Biochemist: Which surface does this nanobody cover on its target, a glycoside-hydrolase family GH114 TIM-barrel domain-containing protein from Fusobacterium nucleatum? I number both chains sequentially, without an antibody scheme.

Target: MKKEDLKTKFVSELLPSFNADKLYEAIKDYNDEDINSLDEVKNFLCFLNPENFSDIDEYYQALKNTNYDLLLVEVSYKNAFFTKEQIEDLKIKNNGGKRIVVAYLSIGEAENYRFYWNKKWNKKRPDWIIEESENWEGNYIVKYWSPEWKDIIKEYQKKLDEIEVDGYLLDTVDTYRYFEENYKGTVIN

Starting nanobody: QVQLQESGGGLVQAGGSLRLSCAASGRTFSIALMGWFRQAPGKEREFVAAILVIGGLKYDADSVKGRFAISRDNAKNTVYLQMNSLKPEDTAVYYCAATHPMFGNFRPEAFDYWGQGTQVTVSS

The predicted pose of the binder on its target:
């Protein structure tokens, strides 16, 4: 597939295993309507893994070049967040219509590639970081009630608020099940 | 590969309620979107409802808005469709569907995996 078609460049670079029919379906419902609420959304992009891009500007441009009604995306690249100006620009589809921009935020697991990850934790984890997720390398189960983790989440939310995203996509909200399943019966038996 | 198994279909009188379940198994950790479609005899599959696995955002077709509710329990990879105020025109085979791609729309072609379907029949 040639990368000269600006309408499909972002999708083909992000989803290289897609065949031509799947790529067509990815852009088929593109529209130029102003989207002011979630109930008006007809399509969306959920993209969380920007590391395949060369730099933050390339990643930003790939998102900007789409016409999705709703972006559910990572808003940072190698510890640099998009600027407020970049987020304002992303709230406009490539074709000029308004859209909704929602930032990913994991609240039940820590991610070792994030700005808040202390490299010393790679050798000795604090007590509130339990273990690496079986399913996702670099993701760690945390004591989500820990004051230390709550402070990290507050700082993350503050960074997202400063760039004025429309909302958060909260992930790992079911981490409490890990503790129910692995720490049941800590009642003295 | 991902396997989807629906349950909970059956016969119900108009005005009644029914709850469908869809359990996903296999390589499910990268599923981004799960939802329900339905197909009445002689018609195309039509979108009913969908839920984004991350964040739990929900979408409903206009024909079922206010009557059907999609949800995901605290256990991963299982979704439900609560169907209330059922009408004879809701009679169809209901299919669970899921997709890995991080983009979506609500057309059948956007979904990679499909269940075998469960019959819902609403008598008048």
């Amino acid at each position: 597939m040639k990368k000269e078609d600006l309408k499909t460049k972002f999708v083909s670079e992000l989803l290289p295993s897609f065949n031509a029919d799947k790529l067509y379906e990815a852009i088929k419902d593109y529209n130029d309507e102003d989207i002011n609420s979630l109930d008006e959304v007809k399509n969306f992009l959920c993209f969380l893994n920007p590391e395949n891009f060369s730099d933050i500007d390339e990643y930003y441009q790939a998102l900007k070049n789409t016409n999705y009604d709703l972006l559910l995306v990572e808003v940072s690249y190698k510890n640099a967040f998009f600027t407020k100006e970049q987020i304002e620009d992303l709230k406009i589809k490539n074709n000029g219509g308004k859209r909704i921009v929602v930032a990913y935020l994991s609240i039940g697991e820590a991610e070792n590639y994030r700005f808040y990850w202390n490299k010393k934790w790679n050798k000795k984890r604090p007590d509130w970081i339990i273990e690496e997720s079986e399913n996702w390398e670099g993701n760690y189960i945390v004591k989500y009630w820990s004051p230390e983790w709550k402070d990290i989440i507050k700082e993350y939310q503050k960074k997202l608020d400063e760039i004025e995203v429309d909302g958060y996509l909260l992930d790992t909200v079911d981490t409490y099940r890990y503790f129910e399943e692995n720490y049941k019966g800590t009642v003295i038996n | 590969q991902v396997q989807l198994q629906e349950s909970g279909g059956g016969l119900v009188q108009a005005g009644g309620s029914l709850r469908l379940s869809c359990a996903a198994s296999g390589r499910t950790f990268s599923i981004a979107l799960m939802g329900w479609f339905r197909q009445a005899p002689g018609k195309e599959r039509e979108f009913v409802a969908a839920i984004l696995v991350i964040g739990g955002l929900k979408y409903d077709a206009d024909s079922v808005k206010g009557r059907f509710a999609i949800s995901r329990d605290n256990a991963k990879n299982t979704v439900y469709l609560q169907m209330n105020s059922l009408k004879p025109e809701d009679t169809a085979v209901y299919y669970c569907a899921a997709t890995h791609p991080m983009f979506g729309n609500f057309r059948p072609e956007a979904f990679d995996y499909w269940g075998q379907g469960t019959q819902v029949t609403v008598s008048s």

Structural biologist: A largely hydrophobic patch of strands, including target F44, C46, L72 and L169, beside a charged stretch carrying K22, E25 and D29. The binder's CDR2 lies against the strands, while CDR3 reaches both regions. All structures and outcomes here are computed, and none reflects a measured affinity.

Biochemist: Binder N105, in CDR3, hydrogen-bonds to the backbone of target E25 and rests against D29 and N43. What does N105H do?

Structural biologist: It comes out behind the starting design in the prediction, with no reliable placement on the target. Histidine's larger ring may be unable to reproduce the hydrogen bond that the compact amide makes.

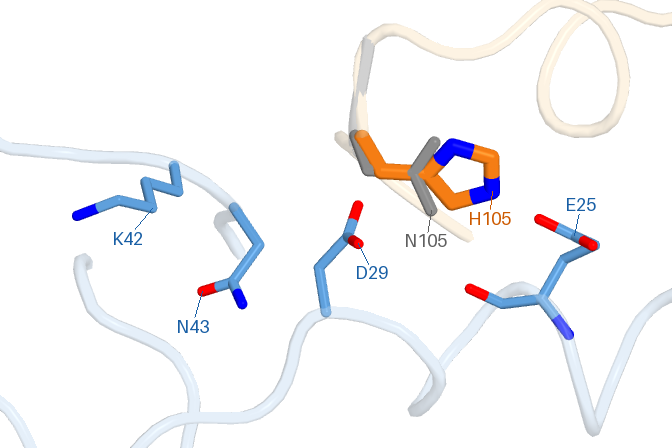
N105H overlaid on the earlier pose near target E25, D29 and N43, with the old side chain gray, the new one orange and target residues blue. Each close-up shows one of several predicted models, with close polar atoms joined by dashes; the discussion ignores those that don't recur across predictions.

Biochemist: Binder P101, also in CDR3, has no consistent contact with the target. How does P101I fare?

Structural biologist: The swap is computed to be unfavorable, and the binding pose becomes uncertain. No lost side-chain contact explains that, but a bulky, branched residue might distort the loop.

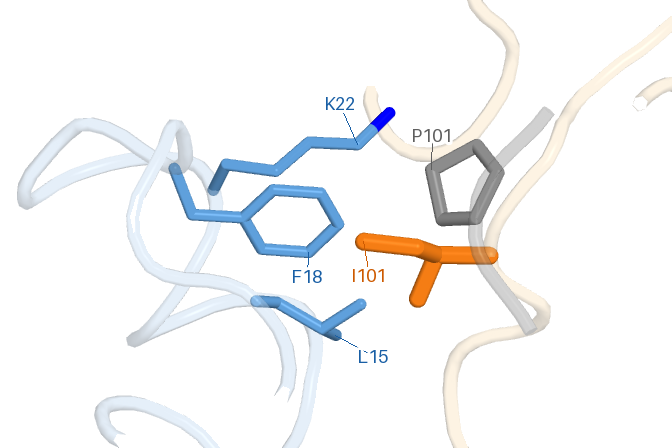
P101I overlaid on the earlier pose, with target L15, F18 and K22.

Biochemist: Binder G104 makes a backbone-to-backbone hydrogen bond with target F44. What about G104R?

Structural biologist: The variant is less likely to bind, by the model, which finds no convincing pose. With the two backbones so close, there is probably little room for arginine.

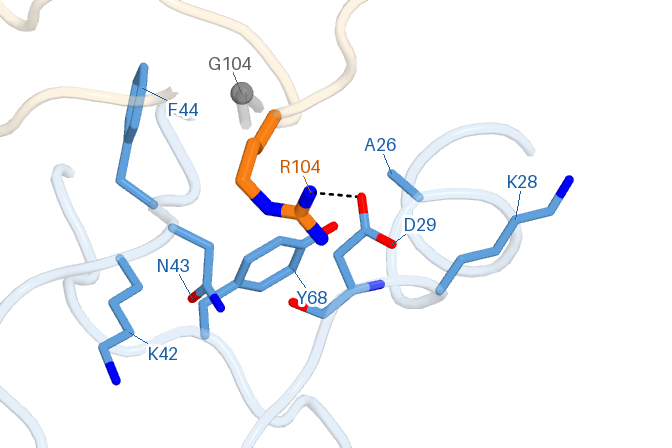
G104R with nearby target residues, including K42, N43 and F44.

Biochemist: Binder R107 lies against target D29 and forms a salt bridge with it. What happens with R107L?

Structural biologist: It is predicted to weaken binding, and the nanobody's position is no longer well defined. Leucine cannot pair with a carboxylate, so it plausibly offers this acidic spot too little.

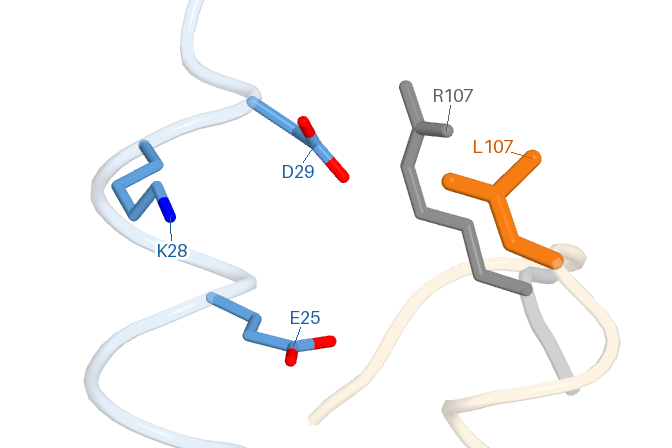
R107L with target E25, K28 and D29.

Biochemist: Back at binder G104, with its backbone bond to target F44, how does G104F compare?

Structural biologist: It falls behind in the prediction, again without a dependable pose. Charged and aromatic replacements both do poorly, suggesting that the position needs glycine's small size or backbone freedom. The starting design remains the running best.

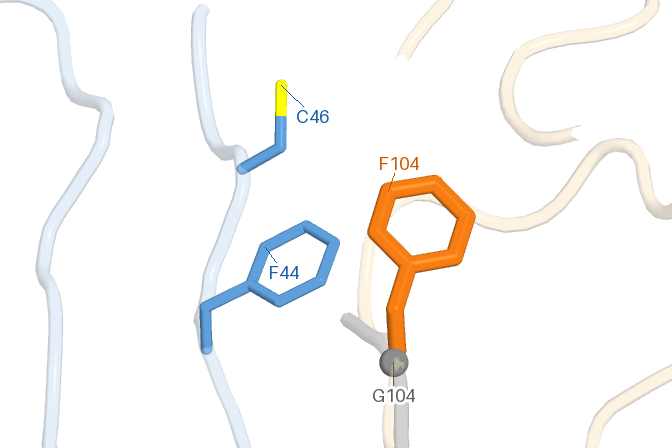
G104F with target F44 and C46.

Biochemist: In CDR2, binder L52 sits against target L72 and L169. What does L52F give?

Structural biologist: The modelled interface improves, making this the running best. F52 keeps L72 and trades L169 for target F44, so the larger aromatic side chain may fill this hydrophobic patch better. Meanwhile, binder F103 gains target V11 and loses K22.

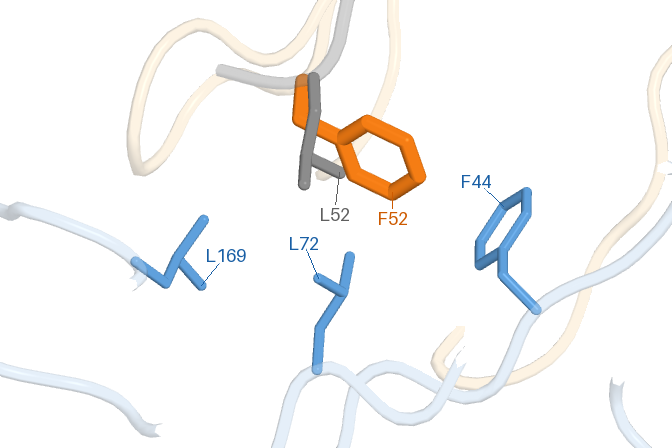
L52F with target F44, L72 and L169.

Biochemist: Neither binder A32 in CDR1 nor H100 in CDR3 touches the target consistently. What about A32L+H100D?

Structural biologist: Together they are computed to be favorable, and both are carried forward. L32 reaches target C46, while D100 grazes K22. Binder F103 returns from V11 to K22, and binder F29 touches W136, though binder A110 loses its backbone hydrogen bond to K22. Added hydrophobic contact or an acid near lysine could each help, but the paired change cannot separate them.

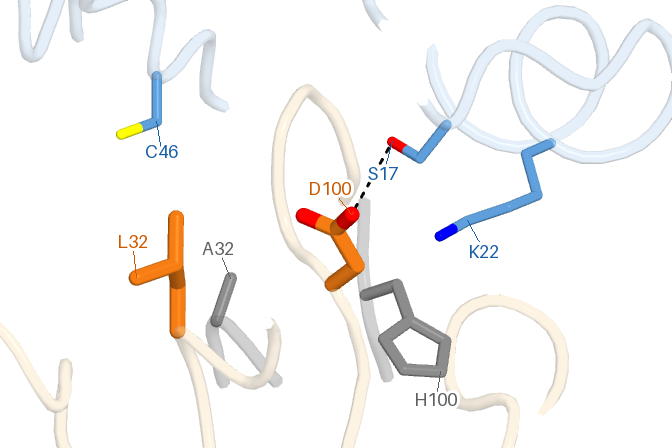
A32L+H100D with target S17, K22 and C46.

Biochemist: With binder L32 now against target C46, what does L32I do?

Structural biologist: The prediction is essentially unchanged, so leucine stays. I32 also contacts C46, suggesting that either branching pattern fits. Binder A110 recovers its bond to target K22, while a salt bridge between binder K65 and target D39 disappears.

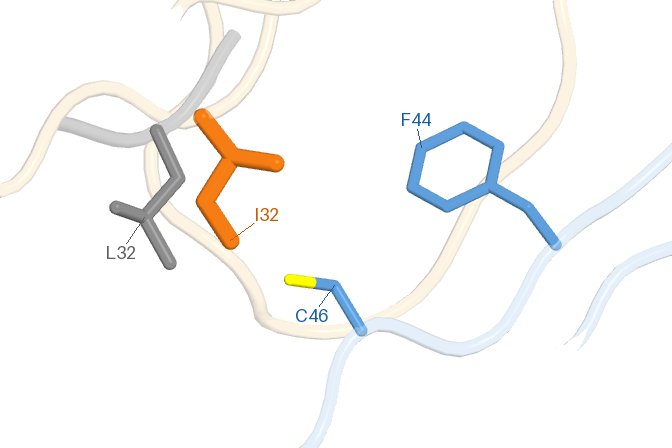
L32I with target F44 and C46.

Biochemist: Binder R107 still has its salt bridge to target D29. How does R107G fare?

Structural biologist: By the model, it is less likely to bind than the running best. G107 has no stable contact with the target. Leucine and glycine both remove the positive charge, which points to the salt bridge as arginine's likely contribution.

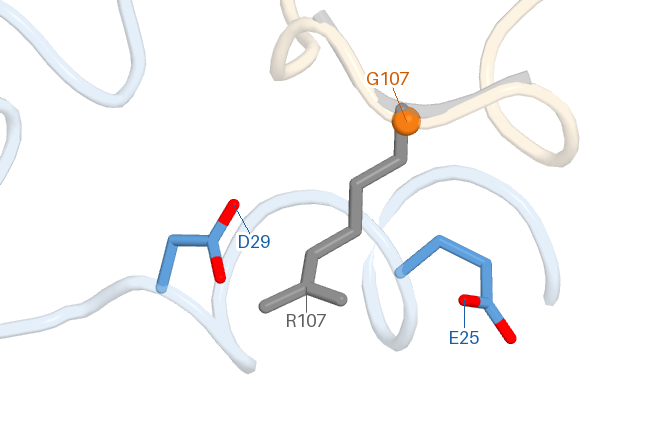
R107G with target E25 and D29.

Biochemist: Binder D100 only brushes target K22. What is the effect of D100L?

Structural biologist: The modelled interface deteriorates. L100 finds no lasting partner, and although binder F29 picks up target N135, the bridge from binder K65 to target D39 is lost. Aspartate probably suits the nearby lysine better than leucine does, though this doesn't establish an advantage over the original histidine.

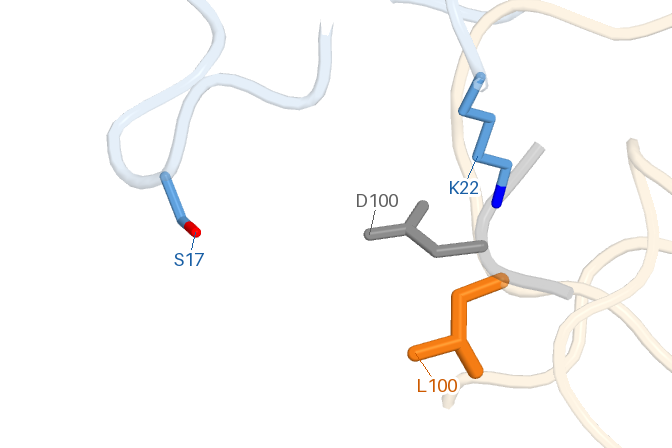
D100L with target S17 and K22.

Biochemist: Binder L57, in CDR2, makes glancing contact with target L38, L72 and L169. And L57I?

Structural biologist: It comes out about level in the prediction and is not kept. I57 settles against L38, binder M102 gains contact with target C46, and binder F29 leaves W136. The two similar hydrophobic side chains seem interchangeable here.

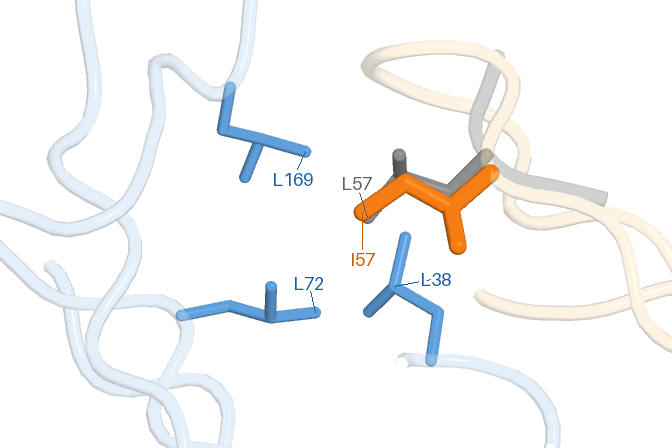
L57I with target L38, L72 and L169.

Biochemist: Binder P101 still has no regular partner on the target. What does P101G do?

Structural biologist: It is predicted to strengthen binding and joins the running best. G101 has no regular partner either, and binder Y59 loses contact with target L38, so contacts don't explain the gain. Glycine may let CDR3 settle in a way that rigid proline and bulky isoleucine hinder.

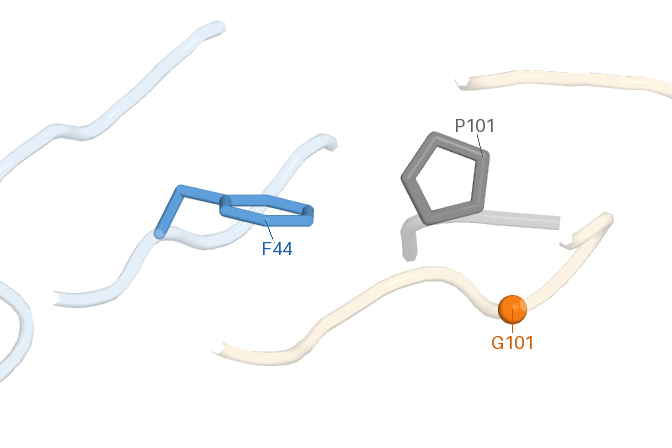
P101G with target F44.

Biochemist: Binder F52 nestles against target F44 and L72. What happens with F52P?

Structural biologist: The variant comes out far behind in the prediction, with no trustworthy pose. Proline removes the aromatic ring and constrains the backbone, potentially disturbing CDR2. The order of phenylalanine, then leucine, then proline fits a preference for a large hydrophobic side chain.

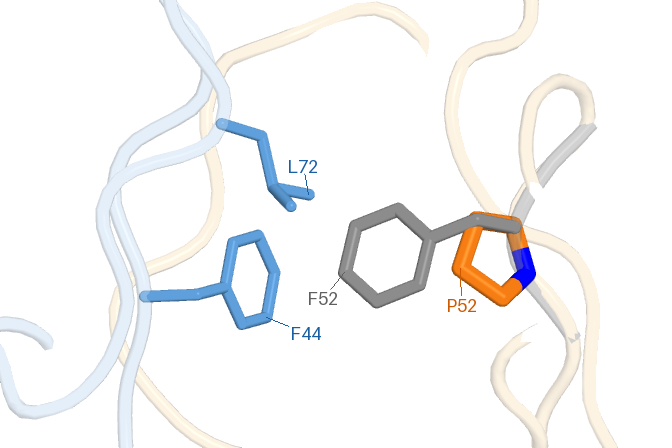
F52P overlaid on the earlier pose, with target F44 and L72.

Biochemist: Binder T99, near the start of CDR3, makes no sustained contact. How about T99L?

Structural biologist: This swap is computed to be favorable and enters the running best. L99 reaches target F44, as binder L32 now does too. Binder Y59 regains target L38 and hydrogen-bonds to its backbone, while binder N105 loses a hydrogen bond to D29. The longer, nonpolar side chain probably helps enclose the F44 ring.

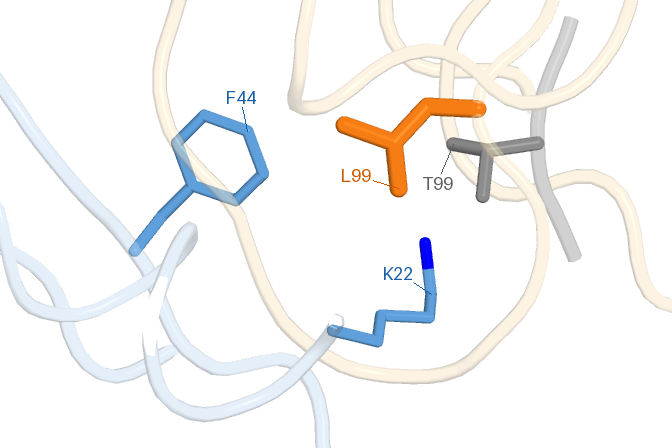
T99L with target K22 and F44.

Biochemist: In the running best, binder G55 in CDR2 just skims target L169 and L170. What does G55E do?

Structural biologist: The model expects weaker binding. E55 makes the same faint contacts, so they don't account for the decline. A charge may be unwelcome beside these leucines, or the loop may need glycine's flexibility.

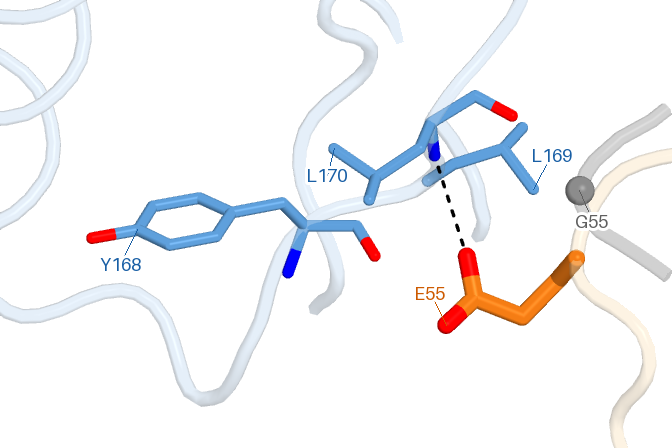
G55E with target Y168, L169 and L170.

Biochemist: Binder F106, in CDR3, leans on target K42 and F44. What about F106I?

Structural biologist: The modelled interface deteriorates sharply, so phenylalanine stays. I106 hardly reaches either residue, and the hydrogen bonds from binder Y59 to target L38 and from binder A110 to K22 vanish. Binder F52 gains target L70 and binder K65 bridges to D39, without making up the difference. Isoleucine apparently lacks the reach and flat face needed here.

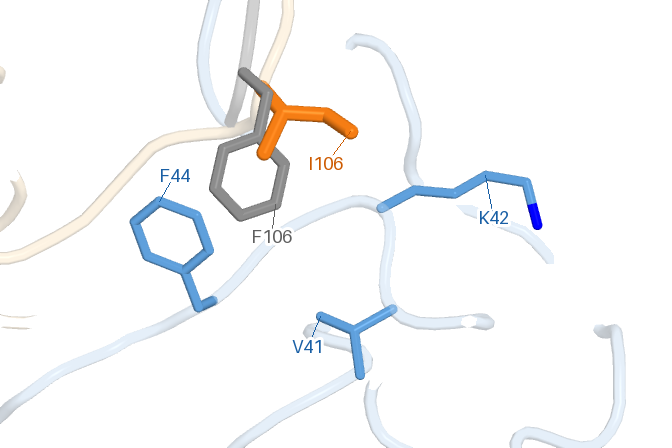
F106I with target V41, K42 and F44.

Biochemist: Which design is best overall?

Structural biologist: The one carrying A32L+L52F+T99L+H100D+P101G. It comes out far ahead of the start in the prediction, and its interface is modelled with confidence.

Final nanobody: QVQLQESGGGLVQAGGSLRLSCAASGRTFSILLMGWFRQAPGKEREFVAAIFVIGGLKYDADSVKGRFAISRDNAKNTVYLQMNSLKPEDTAVYYCAALDGMFGNFRPEAFDYWGQGTQVTVSS

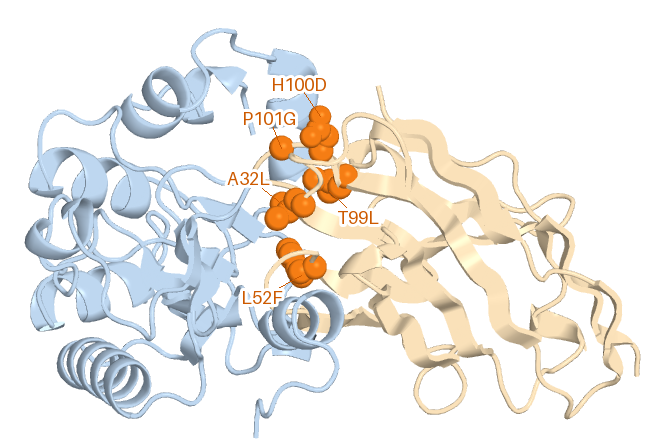
The final complex, with the target pale blue, the binder pale orange and side chains that differ from the start as orange spheres.

Biochemist: So what does this target want from a binder?

Structural biologist: The predictions favor a hydrophobic cluster around target F44, built from aromatics at binder 52 and 106 and leucine at 99, with L32 and L33 alongside. Leucine and isoleucine do about equally well at 32 and 57. Binder I54, M102 and F103 supply further packing, though no variant tests them.

Within the binder's CDR3, the model prefers glycine at 101 and at 104, where the backbone bonds to target F44. Toward the charged stretch, it favors N105 against the target E25 backbone, R107 paired with target D29, and aspartate over leucine at 100, near target K22.

The changes to avoid, by these predictions, are bulk at binder 101 or 104, proline at 52, glutamate at 55, histidine at 105, isoleucine at 106 and loss of the positive charge at 107.